Interviewer: What surface of Spore-associated protein A, from Xanthomonas, does this 64-residue minibinder cover?

The target sequence: MLFGLFGLAHAGAARADGCGGNLIDQKPVSIAGERVGELQLYYNSGNGKNCAVFAHLGSTRGKPLVTSVEVYVCKPNRTNCGVWQWDPWWDRDDGTYAYQAGPVRIDGRDKCVQAMGYLDYKGQTGVAVSGVHCR

The starting binder: QEENKFKIKMNFGGLEFVIEAKSKEELEKILEALENFDDDDDDEDFVEFIAALKFMIRRILRRR

Modelled complex:
């Protein structure tokens, strides 16, 4: 407990930049039968923003791994978002992270949004994609 | 007659998928075809798989 005082406080402060609002989607990633990561998507009705993170789980926690999360607005009038090509509005966080990529945020009012994320682990890329969430 | 120069190895839904392409141009054509895919009657899992595939192709194309 006391051993990790400064490290714990520092890690806690960095993680305090997590998403606000309510969790509306949660997509795990498994590699070699282990749940090693999770895409999380939130919506905050107070400010109308969607927020996403991709969190490490299990054996990947504390391991610096290539990790990414994106959130973006879908094309209008689509039943699925897909990787959107005509609207430049999106937010992305890519890096080598030990605990998570993100948070990333986008205005979700009157829009459909989708989040995606991945990590590289054991020679594979574990990918998660949220459902499409419309307001 | 080149060997596959681009290889997408992804894990989605706990399963491993490998897609190979000979060139960046071939990946761009695949991405365009996926963008035009009609998914009105497809189940949610298949639609999400297609989205994940597009996502991985975009990642490769951005890396040059």

Designer: It covers a sheet face bearing the target's M116, Y118, V127 and V129, bordered by charged E70, R92 and D120. The binder's first strand pairs with the target backbone at T125 and V127, and its second helix lies across the face. All structures here are models, and the binding outcomes are predicted from them rather than measured.

Interviewer: What does A51L do in the binder's second helix?

Designer: It is predicted to be neutral. Leucine packs against the target's M116 and V129, which alanine only grazes, but the added contact brings no clear advantage. The start remains the incumbent, the best design so far.

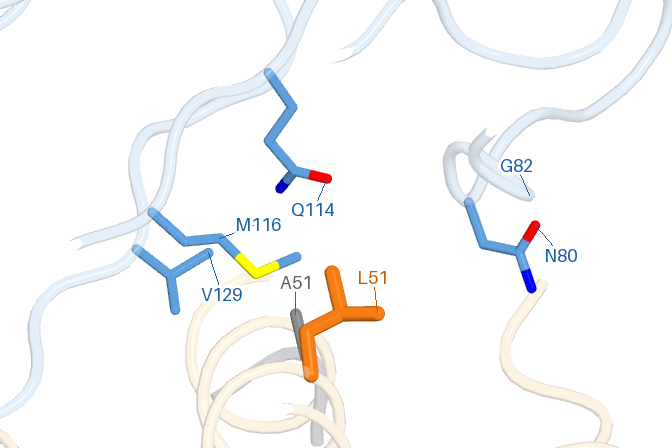
A51L near the target's M116 and V129, with the old side chain gray, the new one orange and target residues blue. Throughout, dashed lines are the polar contacts of just the one model drawn; the text counts only contacts that most of the models share.

Interviewer: And M56S, in the same helix?

Designer: That scores below the incumbent. Methionine rests on the target's Y118, T125 and V127, while serine scarcely reaches V127. A small polar residue probably leaves this patch poorly covered.

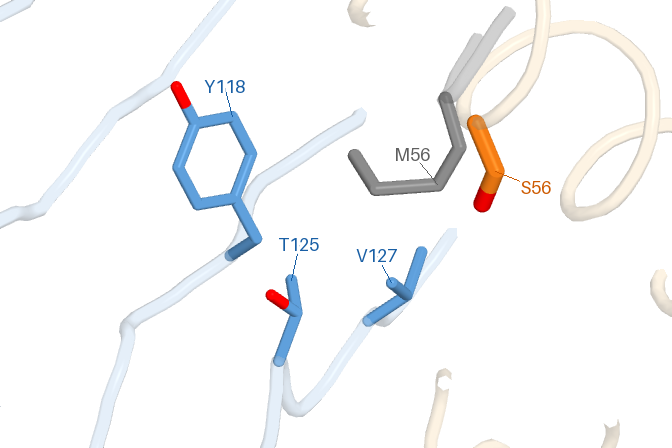
M56S beside the target's Y118, T125 and V127.

Interviewer: What about shortening an acidic side chain with E48D?

Designer: Predicted binding is essentially unchanged. The salt bridge to the target's K27 disappears, and aspartate just brushes V129.

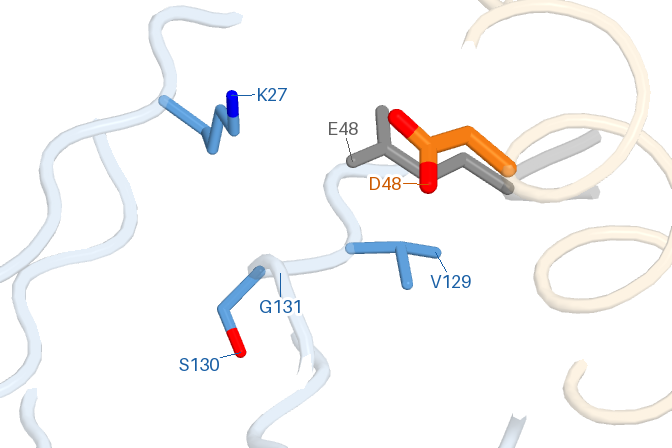
E48D with the target's K27 and V129.

Interviewer: And removing the charge with E48N?

Designer: Also neutral in the predictions. Asparagine makes only faint contact with the target's Q114, V129 and S130. Together, these candidates suggest the K27 bridge is dispensable, though E48 stays.

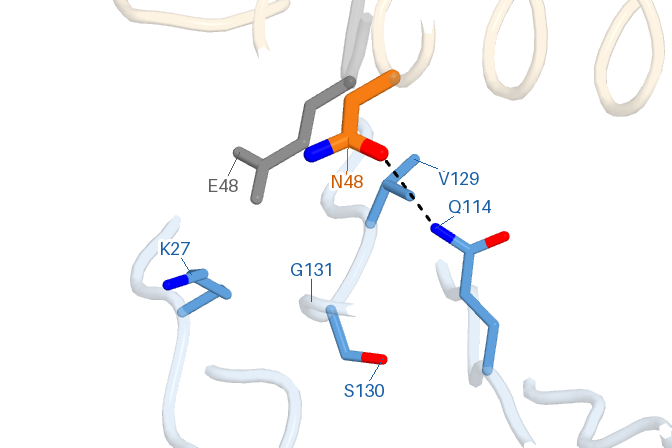
E48N among the target's K27, Q114, V129 and S130.

Interviewer: How does N11D fare in the pairing strand?

Designer: It scores level with the incumbent and is not kept. Asparagine hydrogen-bonds to the target's Q124 and pairs through its backbone with T125 and V127. Aspartate instead forms a salt bridge with K27 in a different pose, so the tie says little about aspartate in the original arrangement.

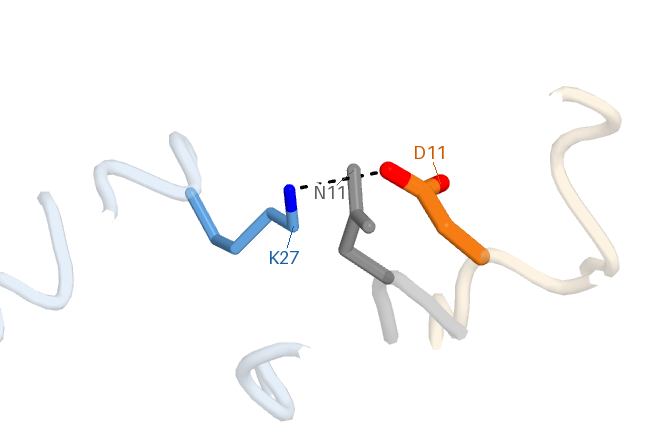
N11D near the target's K27, with the old binder laid onto the new pose.

Interviewer: What if M10F, F12E and L31E come together?

Designer: They give a predicted loss. Phenylalanine at 10 keeps the contact with the target's V127, and position 31 stays off the interface. Glutamate at 12 gives up packing on V127 and V129. A charge beside those valines is a plausible cause, but it is not isolated.

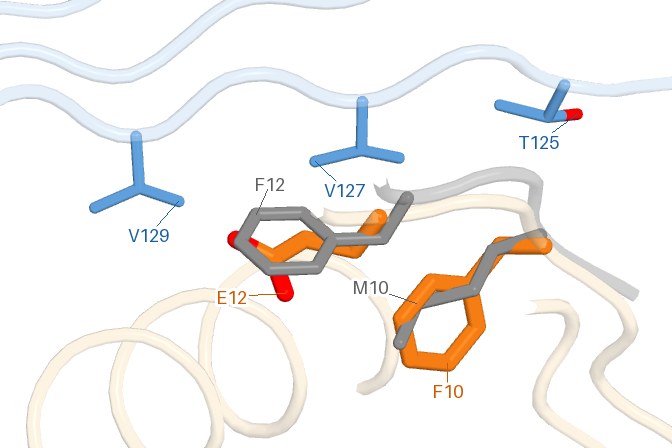
M10F and F12E by the target's T125, V127 and V129.

Interviewer: And N11V with A51L and M56I?

Designer: This candidate scores above the incumbent and replaces it. V11 keeps the backbone pairing and packs on the target's Q124, to which the binder's E16 now hydrogen-bonds. L51 meets the target's C81, G82, M116 and V129, and I56 holds Y118 and V127. Valine suits strands, which may help, but no mutation can take sole credit, and A51L alone is neutral.

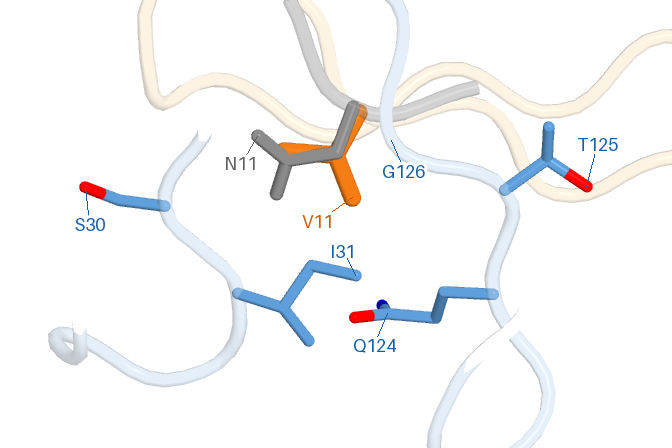
N11V with the target's Q124, T125 and G126.

Interviewer: What does I8N do in the first strand?

Designer: It is predicted to improve binding and is carried forward. Isoleucine has no lasting target contact, whereas asparagine hydrogen-bonds to the target's T125. That may secure the end of the paired strand, although the binder's L51 loses contact with G82.

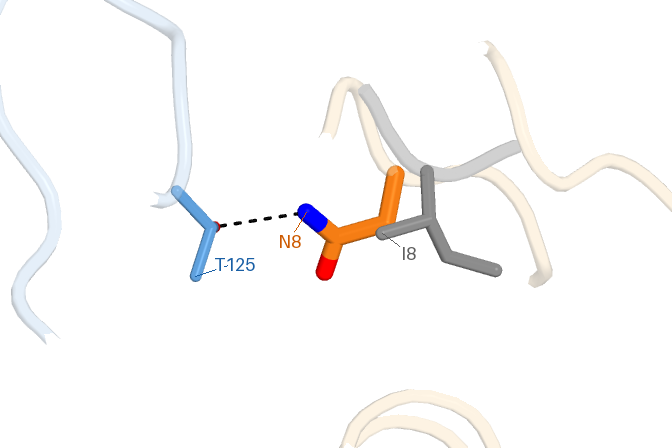
I8N beside the target's T125.

Interviewer: How about F12K with D40N?

Designer: The pair is predicted to be deleterious. N40, in a binder loop, gains hydrogen bonds to the target's T79, but K12 keeps only V129 and loses V127. As with F12E, a charge replaces the ring, which hints that position 12 prefers a hydrophobic residue.

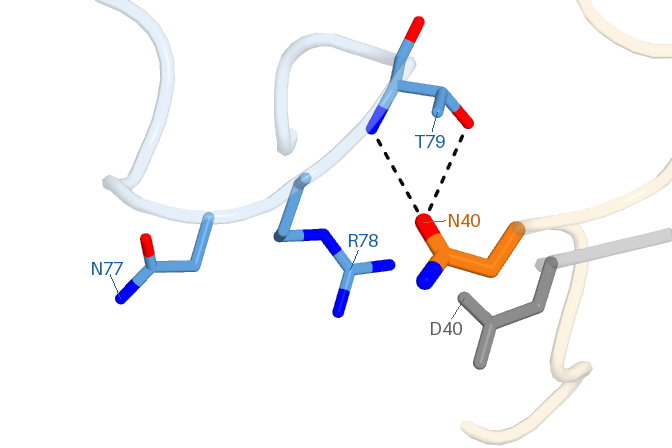
D40N by the target's N77, R78 and T79.

Interviewer: What happens with N36D, R58V and R59Y?

Designer: They score far below the incumbent, and the models yield no reliable placement for the binder. In the incumbent, R59 packs on the target's Y118, bridges to D120 and hydrogen-bonds to T125, while N36 and R58 lack steady contacts. Losing R59 is therefore a suspect, though the new contacts cannot be read.

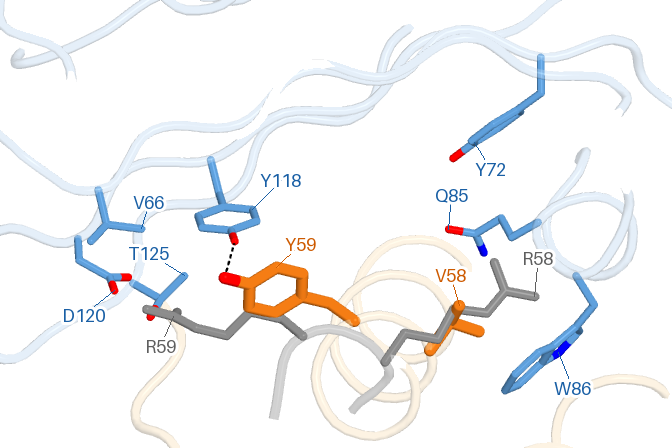
R59Y and R58V near the target's Y72, Y118, D120 and T125.

Interviewer: And E16T, N36K and F37I?

Designer: There is no clear predicted change, so the incumbent stands. Threonine, in the second strand, loses the hydrogen bond to the target's Q124. Positions 36 and 37 have no steady target contact before or after.

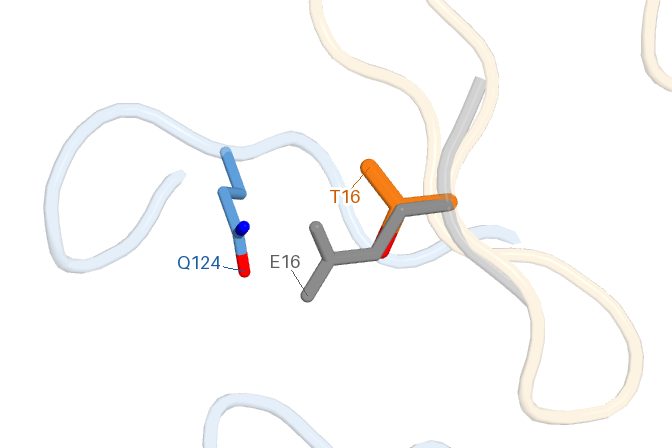
E16T next to the target's Q124.

Interviewer: What does R59W do by itself?

Designer: It brings a large predicted loss. Tryptophan packs on the target's V66, Y118 and D120 and hydrogen-bonds to Y118, but the D120 salt bridge and T125 hydrogen bond are gone. Aromatic bulk apparently cannot replace arginine's charge and reach, which also fits the R59Y candidate.

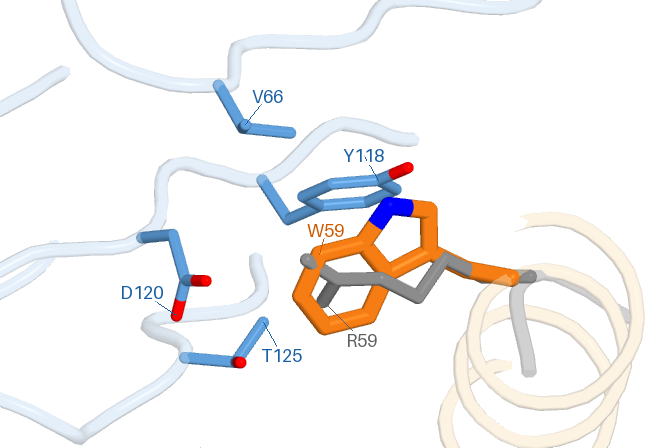
R59W among the target's V66, Y118, D120 and T125.

Interviewer: How do D39L and V47A fare?

Designer: They are predicted to be beneficial, and both enter the incumbent. Loop position 39 goes from grazing the target's N80 to grazing N80 and G82, and helix position 47 has no steady contact either way. These contacts do not explain the gain.

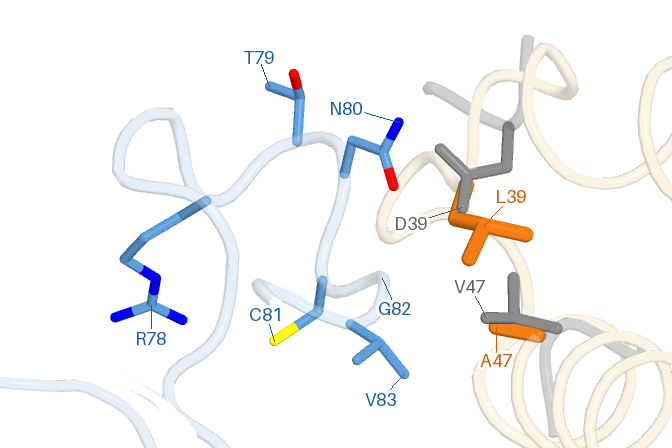
D39L and V47A near the target's stretch from R78 to V83.

Interviewer: What about trimming the strand with V11A?

Designer: It is predicted to impair binding greatly. Backbone pairing survives, but packing on the target's Q124 is lost. The binder's F55, I56 and R58 also lose contacts with V127, Y118 and E70, respectively. A side chain that reaches Q124, as valine and asparagine do, may help seat the binder in this pose.

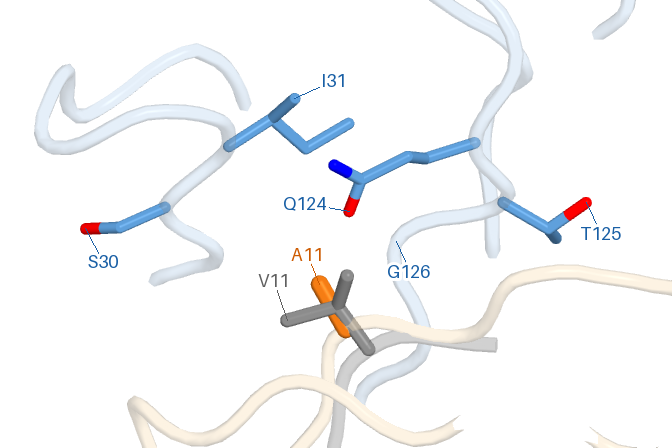
V11A with the target's Q124, T125 and G126.

Interviewer: And E35D with F55D?

Designer: That candidate falls far below the incumbent in the predictions. Position 35 has no steady contact either way, but F55 lies on the target's E70, M116, G117, Y118 and V127. Aspartate keeps only the M116 and Y118 packing and puts negative charge near E70, whose bridge to the binder's R58 breaks. Repulsion and lost hydrophobic cover are the likely causes.

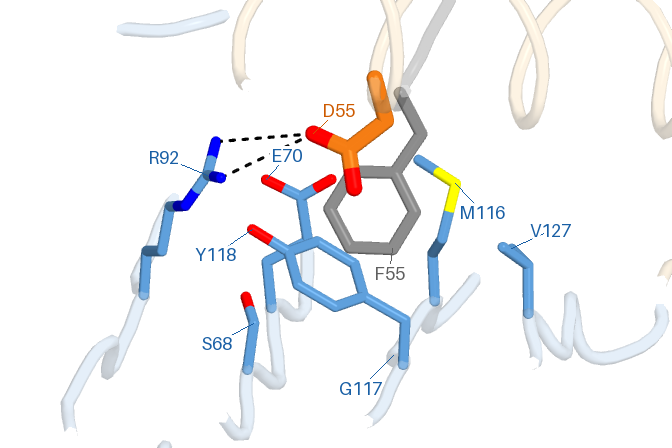
F55D facing the target's E70, M116, Y118 and V127.

Interviewer: What does E16A do?

Designer: The result is a predicted loss. Alanine cannot hydrogen-bond to the target's Q124. Yet the E16T candidate loses that bond too and holds level, so the bond is an incomplete explanation. Threonine may support the strand better, or its companion mutations may compensate.

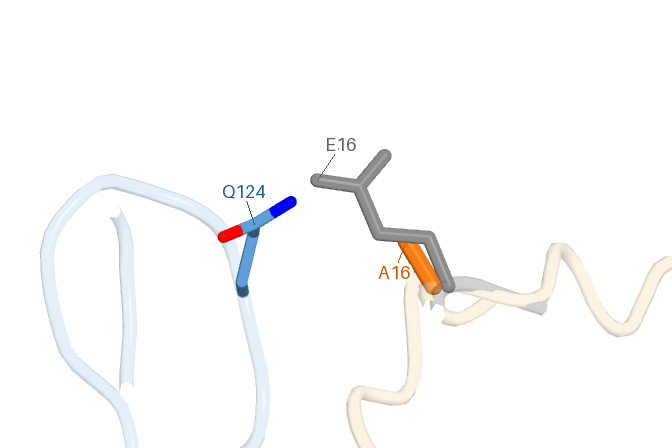
E16A next to the target's Q124.

Interviewer: And F55L?

Designer: It gives a predicted gain and becomes the incumbent. Leucine retains the target's E70, M116, G117 and Y118 but not V127, while the binder's I56 gains contact with T125. A smaller side chain that is still hydrophobic and uncharged may let the helix settle better.

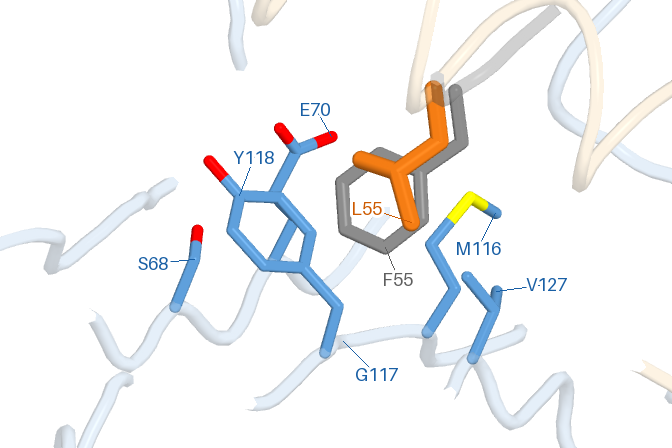
F55L facing the target's E70, M116, Y118 and V127.

Interviewer: What about A52M with R62S?

Designer: Together they are predicted to impair binding. M52 packs on the target's V127, which alanine hardly reaches, but S62 loses arginine's packing on R92 and hydrogen bond to Y118. The binder's M10 also loses V127, and V11 and E16 lose Q124. Methionine may crowd the strand, or R62 may be useful despite the like charge of R92.

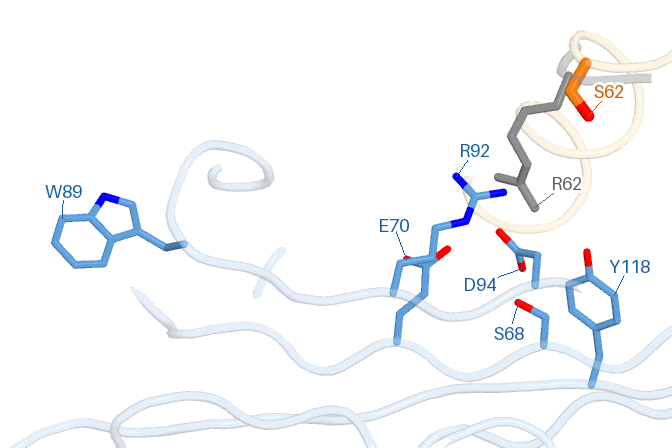
R62S near the target's E70, R92 and Y118.

Interviewer: Which design is best overall?

Designer: The one carrying I8N, N11V, D39L, V47A, A51L, F55L and M56I. It scores far above the start in predicted binding, and its interface is modelled with confidence.

Its sequence: QEENKFKNKMVFGGLEFVIEAKSKEELEKILEALENFDLDDDDEDFAEFILALKLIIRRILRRR

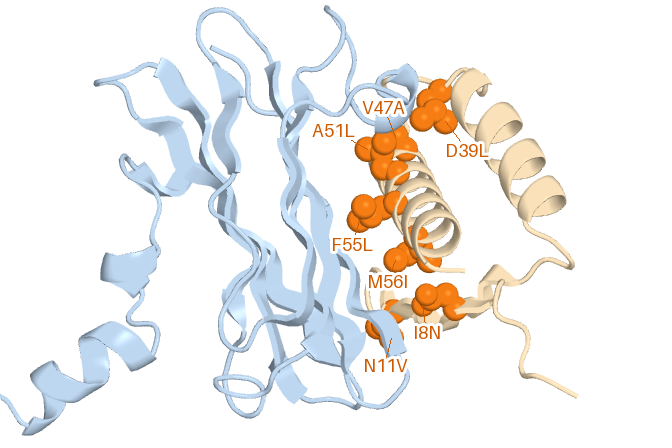
The final complex, with the target pale blue, the binder pale orange and side chains that differ from the start as orange spheres.

Interviewer: So what does this target want from a binder?

Designer: The predictions favor a strand paired with the target's T125 and V127, with asparagine at binder position 8 to hydrogen-bond to T125, valine at 11 against Q124, and hydrophobic residues at 10 and 12 over the target's valines. On the helix, they favor leucine at 55 on M116 and Y118, a sizeable hydrophobic residue at 56, and arginine at 59 to meet D120. The binder's E16 and R62 seem worth keeping, while position 48 is tolerant.

They disfavor alanine at 11 or 16, serine at 56 and an aromatic residue at 59. On evidence from combined mutations, charge at 12 and an acid at 55, beside the target's E70, are also best avoided.